Engineer: The surface our minibinder covers spans two helices and their adjoining loops on an HPF/RaiA family ribosome-associated protein from Malikia.

The target is: MNVLIESSRSGEPQAWRQQVEQRVRSVLHRLQGQVQQARVSLRDINGPKGGVDKQCQIMLTTAGYGQLVIVSKAEDAQGALNQALQRATHSLARLWQRKRRPARQASLA

The 94-residue starting binder is: QPLNPFEFYFDLIFAVYAWEARQLFQELKAAGRAEEARRLAREFRRAIRRIRRKFQRRARRGGDFLSEEDEDELEEEVSRAFREYKRRVRRILQ

Predicted structure:
């Protein structure tokens, strides 16, 4: 599984990128045979409240489900990442189980 | 290939919660509350184990796969158990 970490925030330490990558690999470990690439993007955005919100986008390139795109926002980068990862793992888990159900489903289109 | 479809499903659902629970545990330890951290972690793990066993039995009746209704119920029960754990940690750290 290829993991790419992208950030529009300047000056992010290499250690931070490594921690995010390690977390993504740990969370998606069970699906590494089906997830070909996980692209994680973090951006600063201006919210209507006048504060800076963080946006996390996770794009998963999968062998059997095409691409999944998850976007989450929070007041800090860790919160945006956590929410995005949680949504991504739940979506993958449901897709994985539904695709692996026995062939009875092949007749349902 | 996964050996047990239900265990694969559960591990994926729980992965982020497991990481967040570890962070909350470390926060309690850093605040000097290690005994409370261990107690709350044991209670959380016990609740998660009970949920896992409940839905594992249901999955066996469907060839090791959950119905869509059981997927929703499992996710809600795990979410609820985690929210309770987080609430208790937050109260101690207040």
């Amino acid at each position: 599984m290829n993991v790419l970490i992208e950030s529009s925030r300047s000056g992010e330490p290499q250690a931070w990128r490594q921690q995010v990558e390690q977390r993504v690999r740990s969370v998606l470990h069970r699906l590494q045979g089906q997830v070909q690439q996980a692209r994680v993007s973090l951006r600063d955005i201006n919210g209507p409240k006048g504060g800076v919100d963080k946006q996390c986008q996770i794009m998963l390139t999968t062998a059997g489900y095409g691409q999944l795109v998850i976007v989450s926002k929070a007041e800090d980068a860790q919160g945006a990442l956590n929410q995005a990862l949680q949504r991504a793992t739940h979506s993958l888990a449901r897709l994985w189980q539904r695709k692996r159900r026995p062939a009875r489903q092949a007749s349902l289109a | 290939q996964p050996l047990n479809p239900f265990e694969f499903y559960f591990d994926l659902i729980f992965a982020v919660y497991a990481w967040e629970a570890r962070q909350l545990f470390q926060e309690l330890k850093a605040a000097g509350r290690a005994e409370e951290a261990r107690r709350l972690a044991r209670e959380f793990r016990r609740a998660i184990r009970r949920i896992r066993r409940k839905f594992q039995r249901r999955a066996r009746r469907g060839g090791d796969f959950l119905s869509e209704e059981d997927e929703d119920e499992l996710e809600e029960e795990v979410s609820r158990a985690f929210r309770e754990y987080k609430r208790r940690v937050r109260r101690i750290l207040q």

Analyst: Every structure and outcome here is computed, and none is measured. The binder's first helix lies across both target helices, while a loop and its third helix meet the target's arginine-rich C-terminal stretch. Substitutions are always in the binder, and each trial builds on and is compared with the best design so far, the reference.

Engineer: How would you tag L12V+F65Y: better, worse or tie?

Analyst: Better, as predicted, so it becomes the reference. In helix 1, V12 keeps target L31 and A93 and adds T89. In the loop, Y65 still lies against target Q97, R100, R101 and P102, and gains a hydrogen bond to the R100 backbone. Either substitution could be responsible.

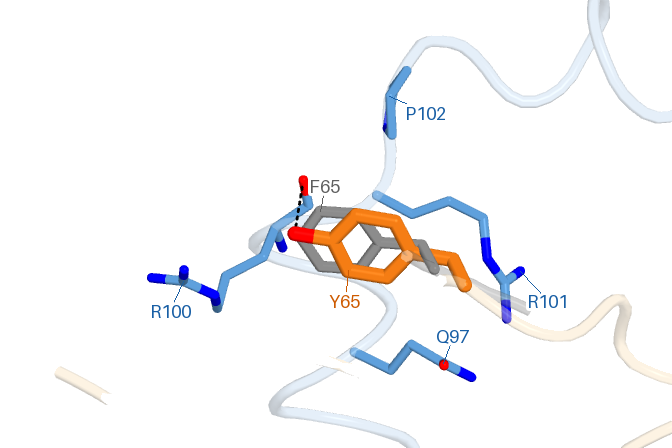
F65Y with target Q97, R100, R101 and P102, showing the old side chain in gray, the new in orange and the target's residues in blue. The close-ups each come from a single predicted structure, whose polar contacts are dashed; only those that persist from model to model count as bonds in the text.

Engineer: Is Q1Y+E68G favourable for binding?

Analyst: No, it is predicted to be unfavourable. The binder's first residue loses its hydrogen bond to target R100, and position 68 in helix 3 loses its salt bridge to target R98. Glycine may also loosen that helix.

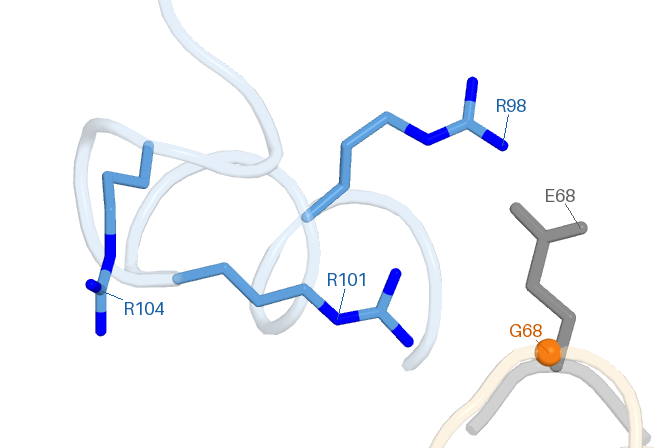
E68G with target R98, R101 and R104.

Engineer: Is L66Y+E75A harmful or helpful?

Analyst: Very harmful, in the prediction. The binder's backbone at 66 stops hydrogen bonding to target Q97 and R101, perhaps because the bulky ring shifts the loop. In helix 3, A75 gives up the salt bridge to target R94 and only grazes H90.

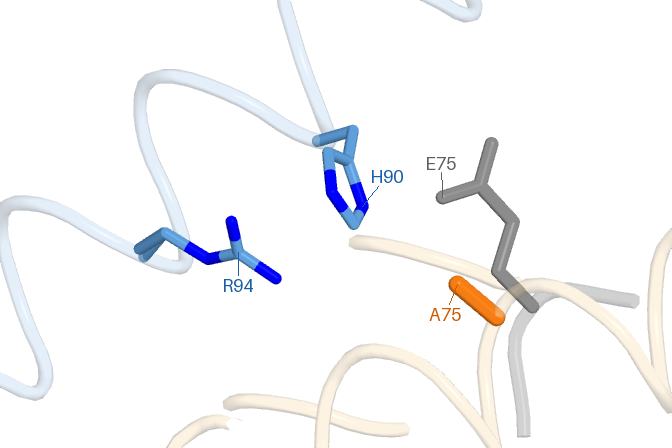
E75A with target H90 and R94.

Engineer: Better, worse or tie for Y65Q+E68I?

Analyst: Far worse, as modelled. Q65 hydrogen bonds to target Q97 and R101 but no longer covers R100 and P102, and I68 cannot pair with target R98. The new polar bonds seem a poor exchange for a ring and a charge.

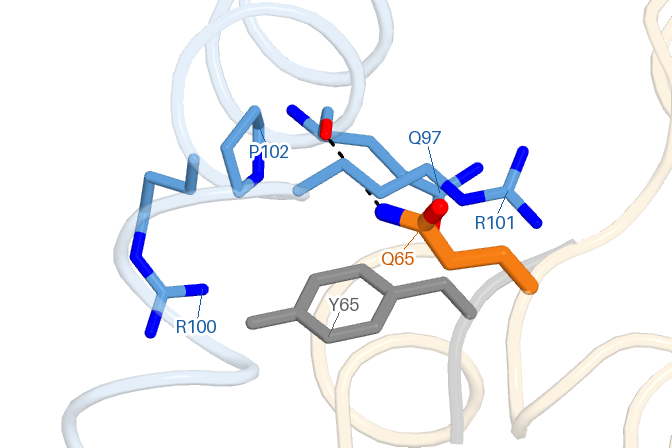
Y65Q with target Q97, R100, R101 and P102.

Engineer: Would D11Y+R22T be a favourable change?

Analyst: No, predicted binding is worse. In helix 1, Y11 still rests against target R30 but without the salt bridge, while T22 drops a marginal contact with target S26. The lost charge pair looks the likelier cause.

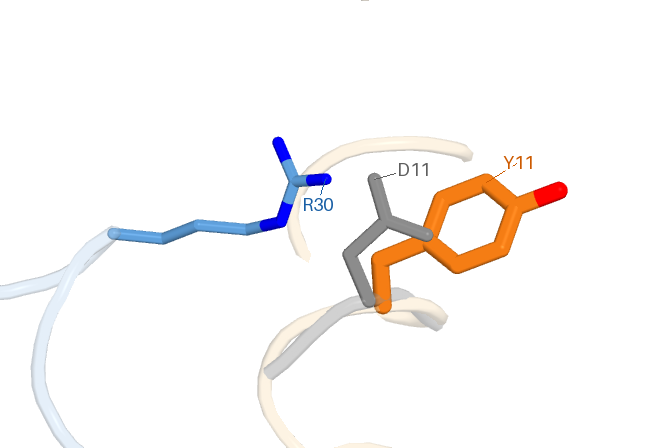
D11Y with target R30.

Engineer: Does A15G+E20Q harm or help?

Analyst: It is expected to harm. G15 lacks the methyl that meets target V27, and binder V16 loses V27 and L85 on the target. Q20 touches target N82 without the former hydrogen bond. Helix 1 appears less snugly seated.

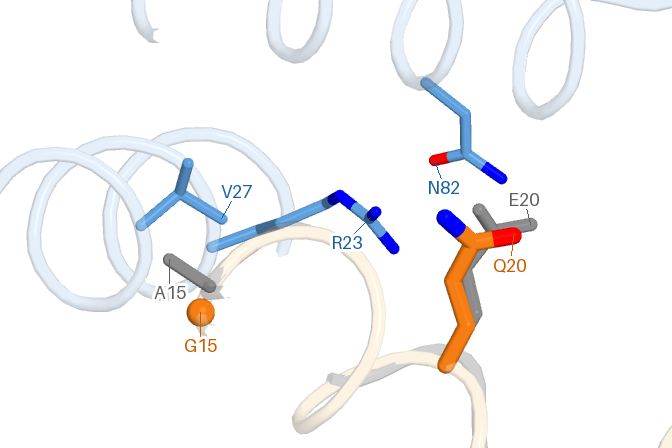
A15G+E20Q with target R23, V27 and N82.

Engineer: Which tag fits R22E+E75Q?

Analyst: A predicted tie, so the reference stays. E22 loses a faint contact with target S26. Q75 remains against target H90, though the hydrogen bond and the salt bridge to target R94 disappear. Those bonds seem dispensable, which points to the loop or the H90 packing in L66Y+E75A.

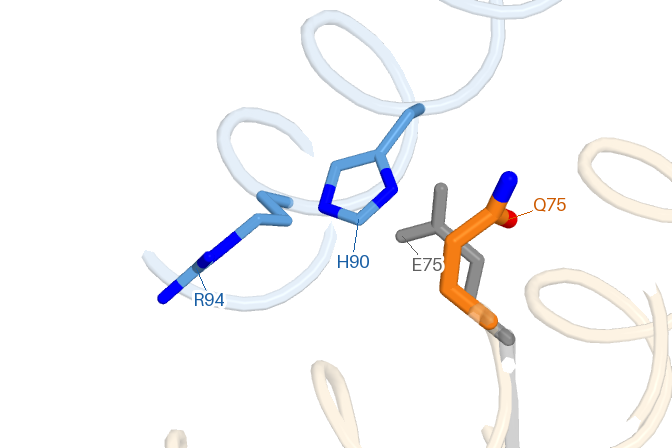
E75Q with target H90 and R94.

Engineer: Is Y17N+Y65G favourable?

Analyst: No, strongly unfavourable by prediction. In the reference, Y17 lies against and hydrogen bonds to target Q86, while Y65 covers the patch around target P102. Without both rings the binder cannot be placed reliably, so its new contacts are unknown.

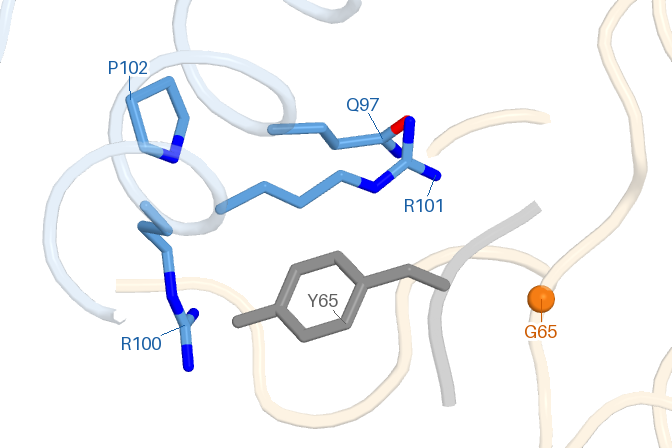
Y65G with target Q97, R100, R101 and P102.

Engineer: Harmful or helpful: A15S+E68Q?

Analyst: Markedly harmful, as computed. The polar S15 hardly reaches target V27, and neutral Q68 lets go of target R98. A new salt bridge from binder E20 to target R23 apparently cannot compensate.

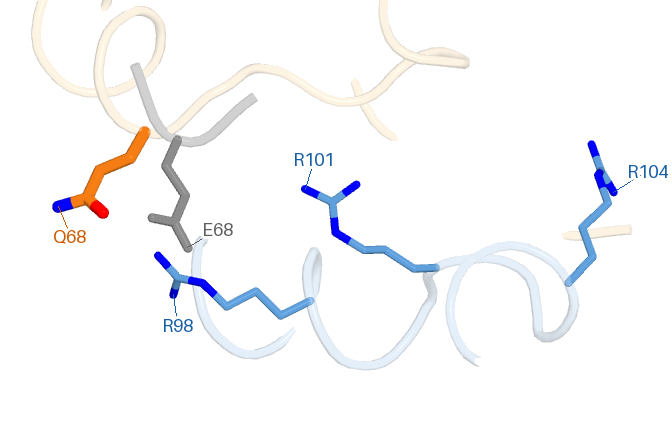
E68Q with target R98, R101 and R104.

Engineer: Is L66M+D72E better, worse or a tie?

Analyst: A tie, as modelled. M66 preserves both backbone hydrogen bonds to target Q97 and R101, which need not depend on leucine. In helix 3, E72 only brushes target R94, so the D72 salt bridge seems expendable.

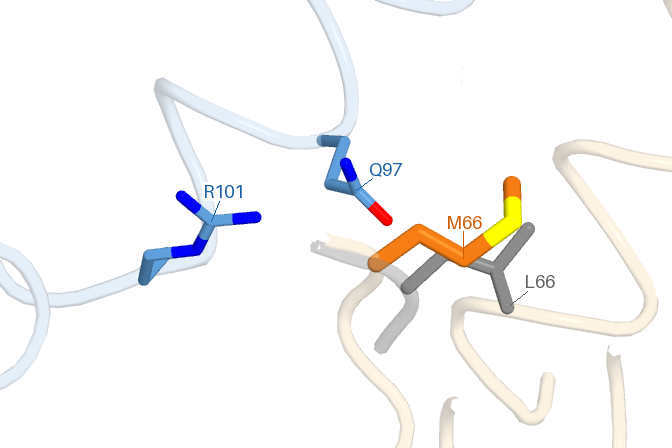
L66M with target Q97 and R101.

Engineer: Does Q1E+P2V favour binding?

Analyst: It is predicted to be neutral. At the binder's tip, V2 touches target W96 as proline does, and E1 loses the bond to target R100. Tolerating that loss suggests E68G is the costlier half of Q1Y+E68G.

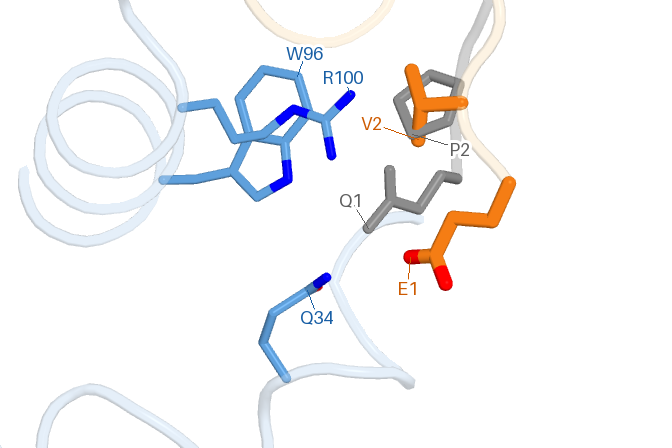
Q1E+P2V with target Q34, W96 and R100.

Engineer: Is E68Q+E71D harmful or helpful?

Analyst: Harmful, the predictions say. Q68 again loses target R98. The shorter D71 keeps target R94 and bonds to H90, but releases Q97 and R101. Helix 3 thus seems to lose its hold on the arginines farther along the target.

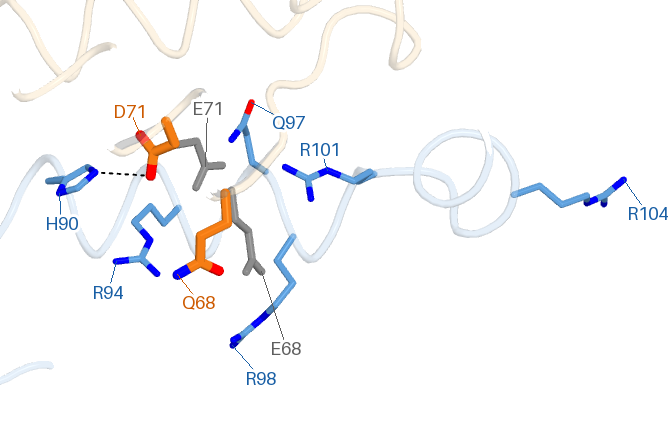
E68Q+E71D with target H90, R94, Q97, R98, R101 and R104.

Engineer: What tag does F8I+A15Y get?

Analyst: Worse, by prediction. F8 spans target R30, L31 and W96, whereas I8 reaches only W96. Y15 keeps target V27 and adds S26, but either that fails to repay the loss or its bulk has a cost too.

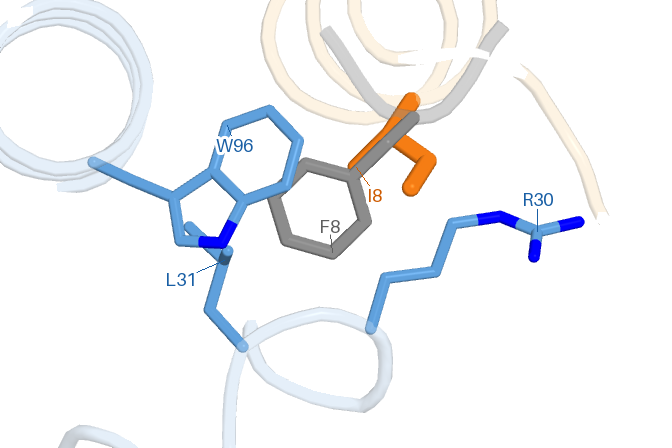
F8I with target R30, L31 and W96.

Engineer: Is Q23E+I51L a favourable change?

Analyst: Yes, predicted favourable, and this is the new reference. In helix 1, binder Q23 has no stable partner, but E23 forms a salt bridge with target R23 and a hydrogen bond with target Q78. That plausibly explains the gain, although L51, away from the target in helix 2, could contribute through the fold.

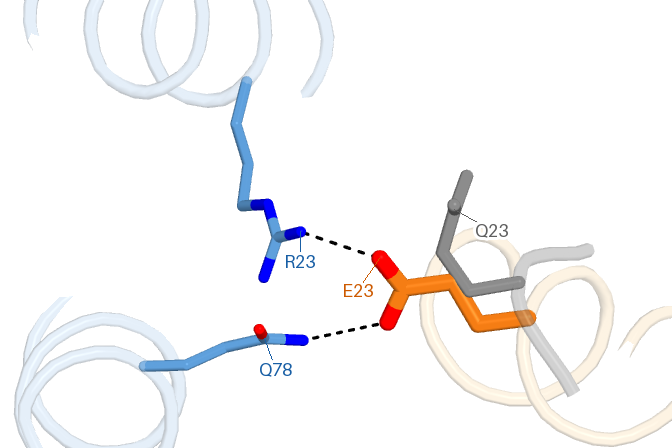
Q23E with target R23 and Q78.

Engineer: Does V16P+E68D harm or help?

Analyst: It helps, as computed, and both substitutions carry forward. P16 keeps target V27, L85 and Q86 and trades N82 for T89. D68 pairs with target R101 as well as R98. Proline usually strains a helix, so it may fit this site well or simply be offset by the aspartate.

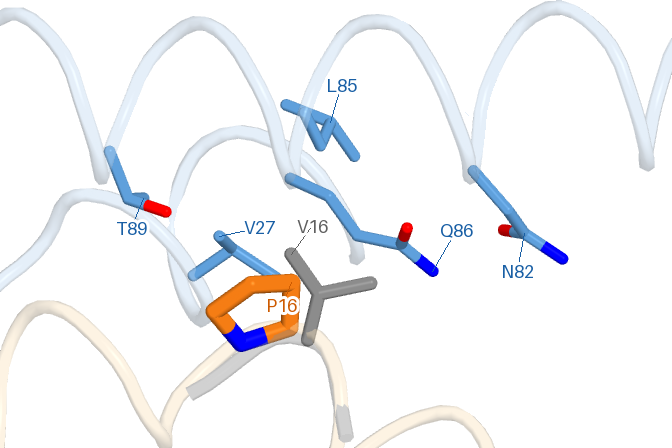
V16P with target V27, N82, L85, Q86 and T89.

Engineer: Better, worse or tie for V12L+I13A?

Analyst: A computed tie. L12 gains target L92 but loses R30, while the small A13 leaves target H90 and only skims A93. Salt bridges from binder D11 and E23 vanish as one from E20 appears. Gains and losses may cancel, and the reference stands.

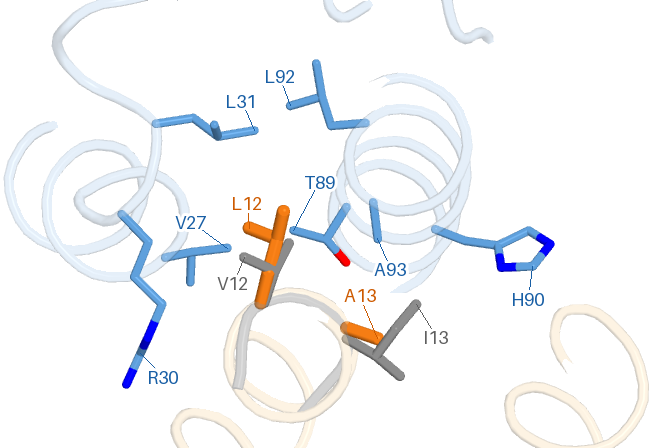
V12L+I13A with target V27, R30, L31, T89, H90, L92 and A93.

Engineer: Would E23D+L66H be favourable?

Analyst: Neither favourable nor harmful, in the prediction. D23 keeps the salt bridge to target R23 without reaching Q78, and H66 keeps its backbone bond to target R101 but not Q97. The surviving contacts may be enough.

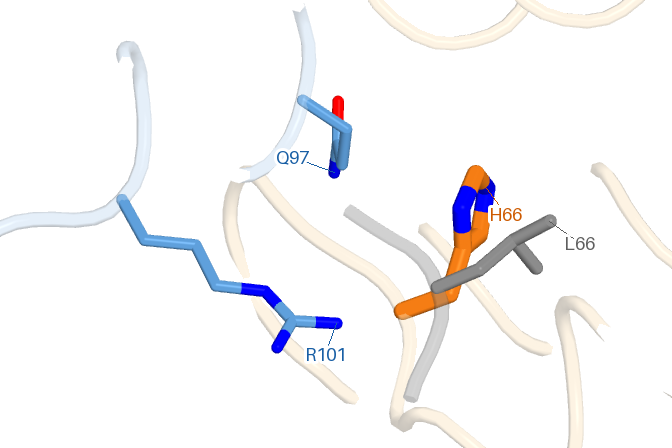
L66H with target Q97 and R101.

Engineer: Which design is best overall?

Analyst: The one carrying L12V+V16P+Q23E+I51L+F65Y+E68D, predicted to be far better than the start, with a confidently modelled interface.

Its sequence is: QPLNPFEFYFDVIFAPYAWEARELFQELKAAGRAEEARRLAREFRRAIRRLRRKFQRRARRGGDYLSDEDEDELEEEVSRAFREYKRRVRRILQ

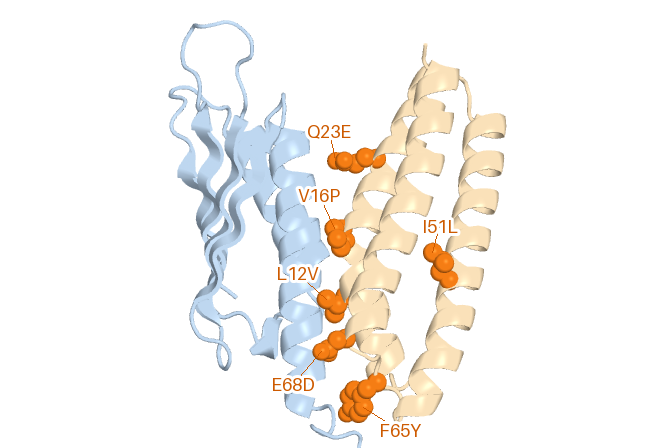
The final complex, with the target pale blue, the binder pale orange and side chains that differ from the start as orange spheres.

Engineer: What does this target want from a binder?

Analyst: The predictions favour a nonpolar face on helix 1 against target V27, L31, L85, A93 and W96. That means an aromatic at binder position 8, valine or leucine at 12, alanine at 15 and a compact residue such as proline at 16, with Y17 alongside at target Q86. In the loop, they favour an aromatic at 65 and a backbone at 66 that can bond to target R101.

They also favour acids facing the target's arginines: binder 11 for R30, 23 for R23, 68 for R98 and R101, and glutamate at 71 to reach from R94 to R101. The salt bridges from 72 and 75 appear less important.

They disfavour designs that remove the charge at 68, strip the rings from 8 or 65, or put glycine, serine or tyrosine at 15. Because the substitutions come in pairs, each preference at a single position remains an inference.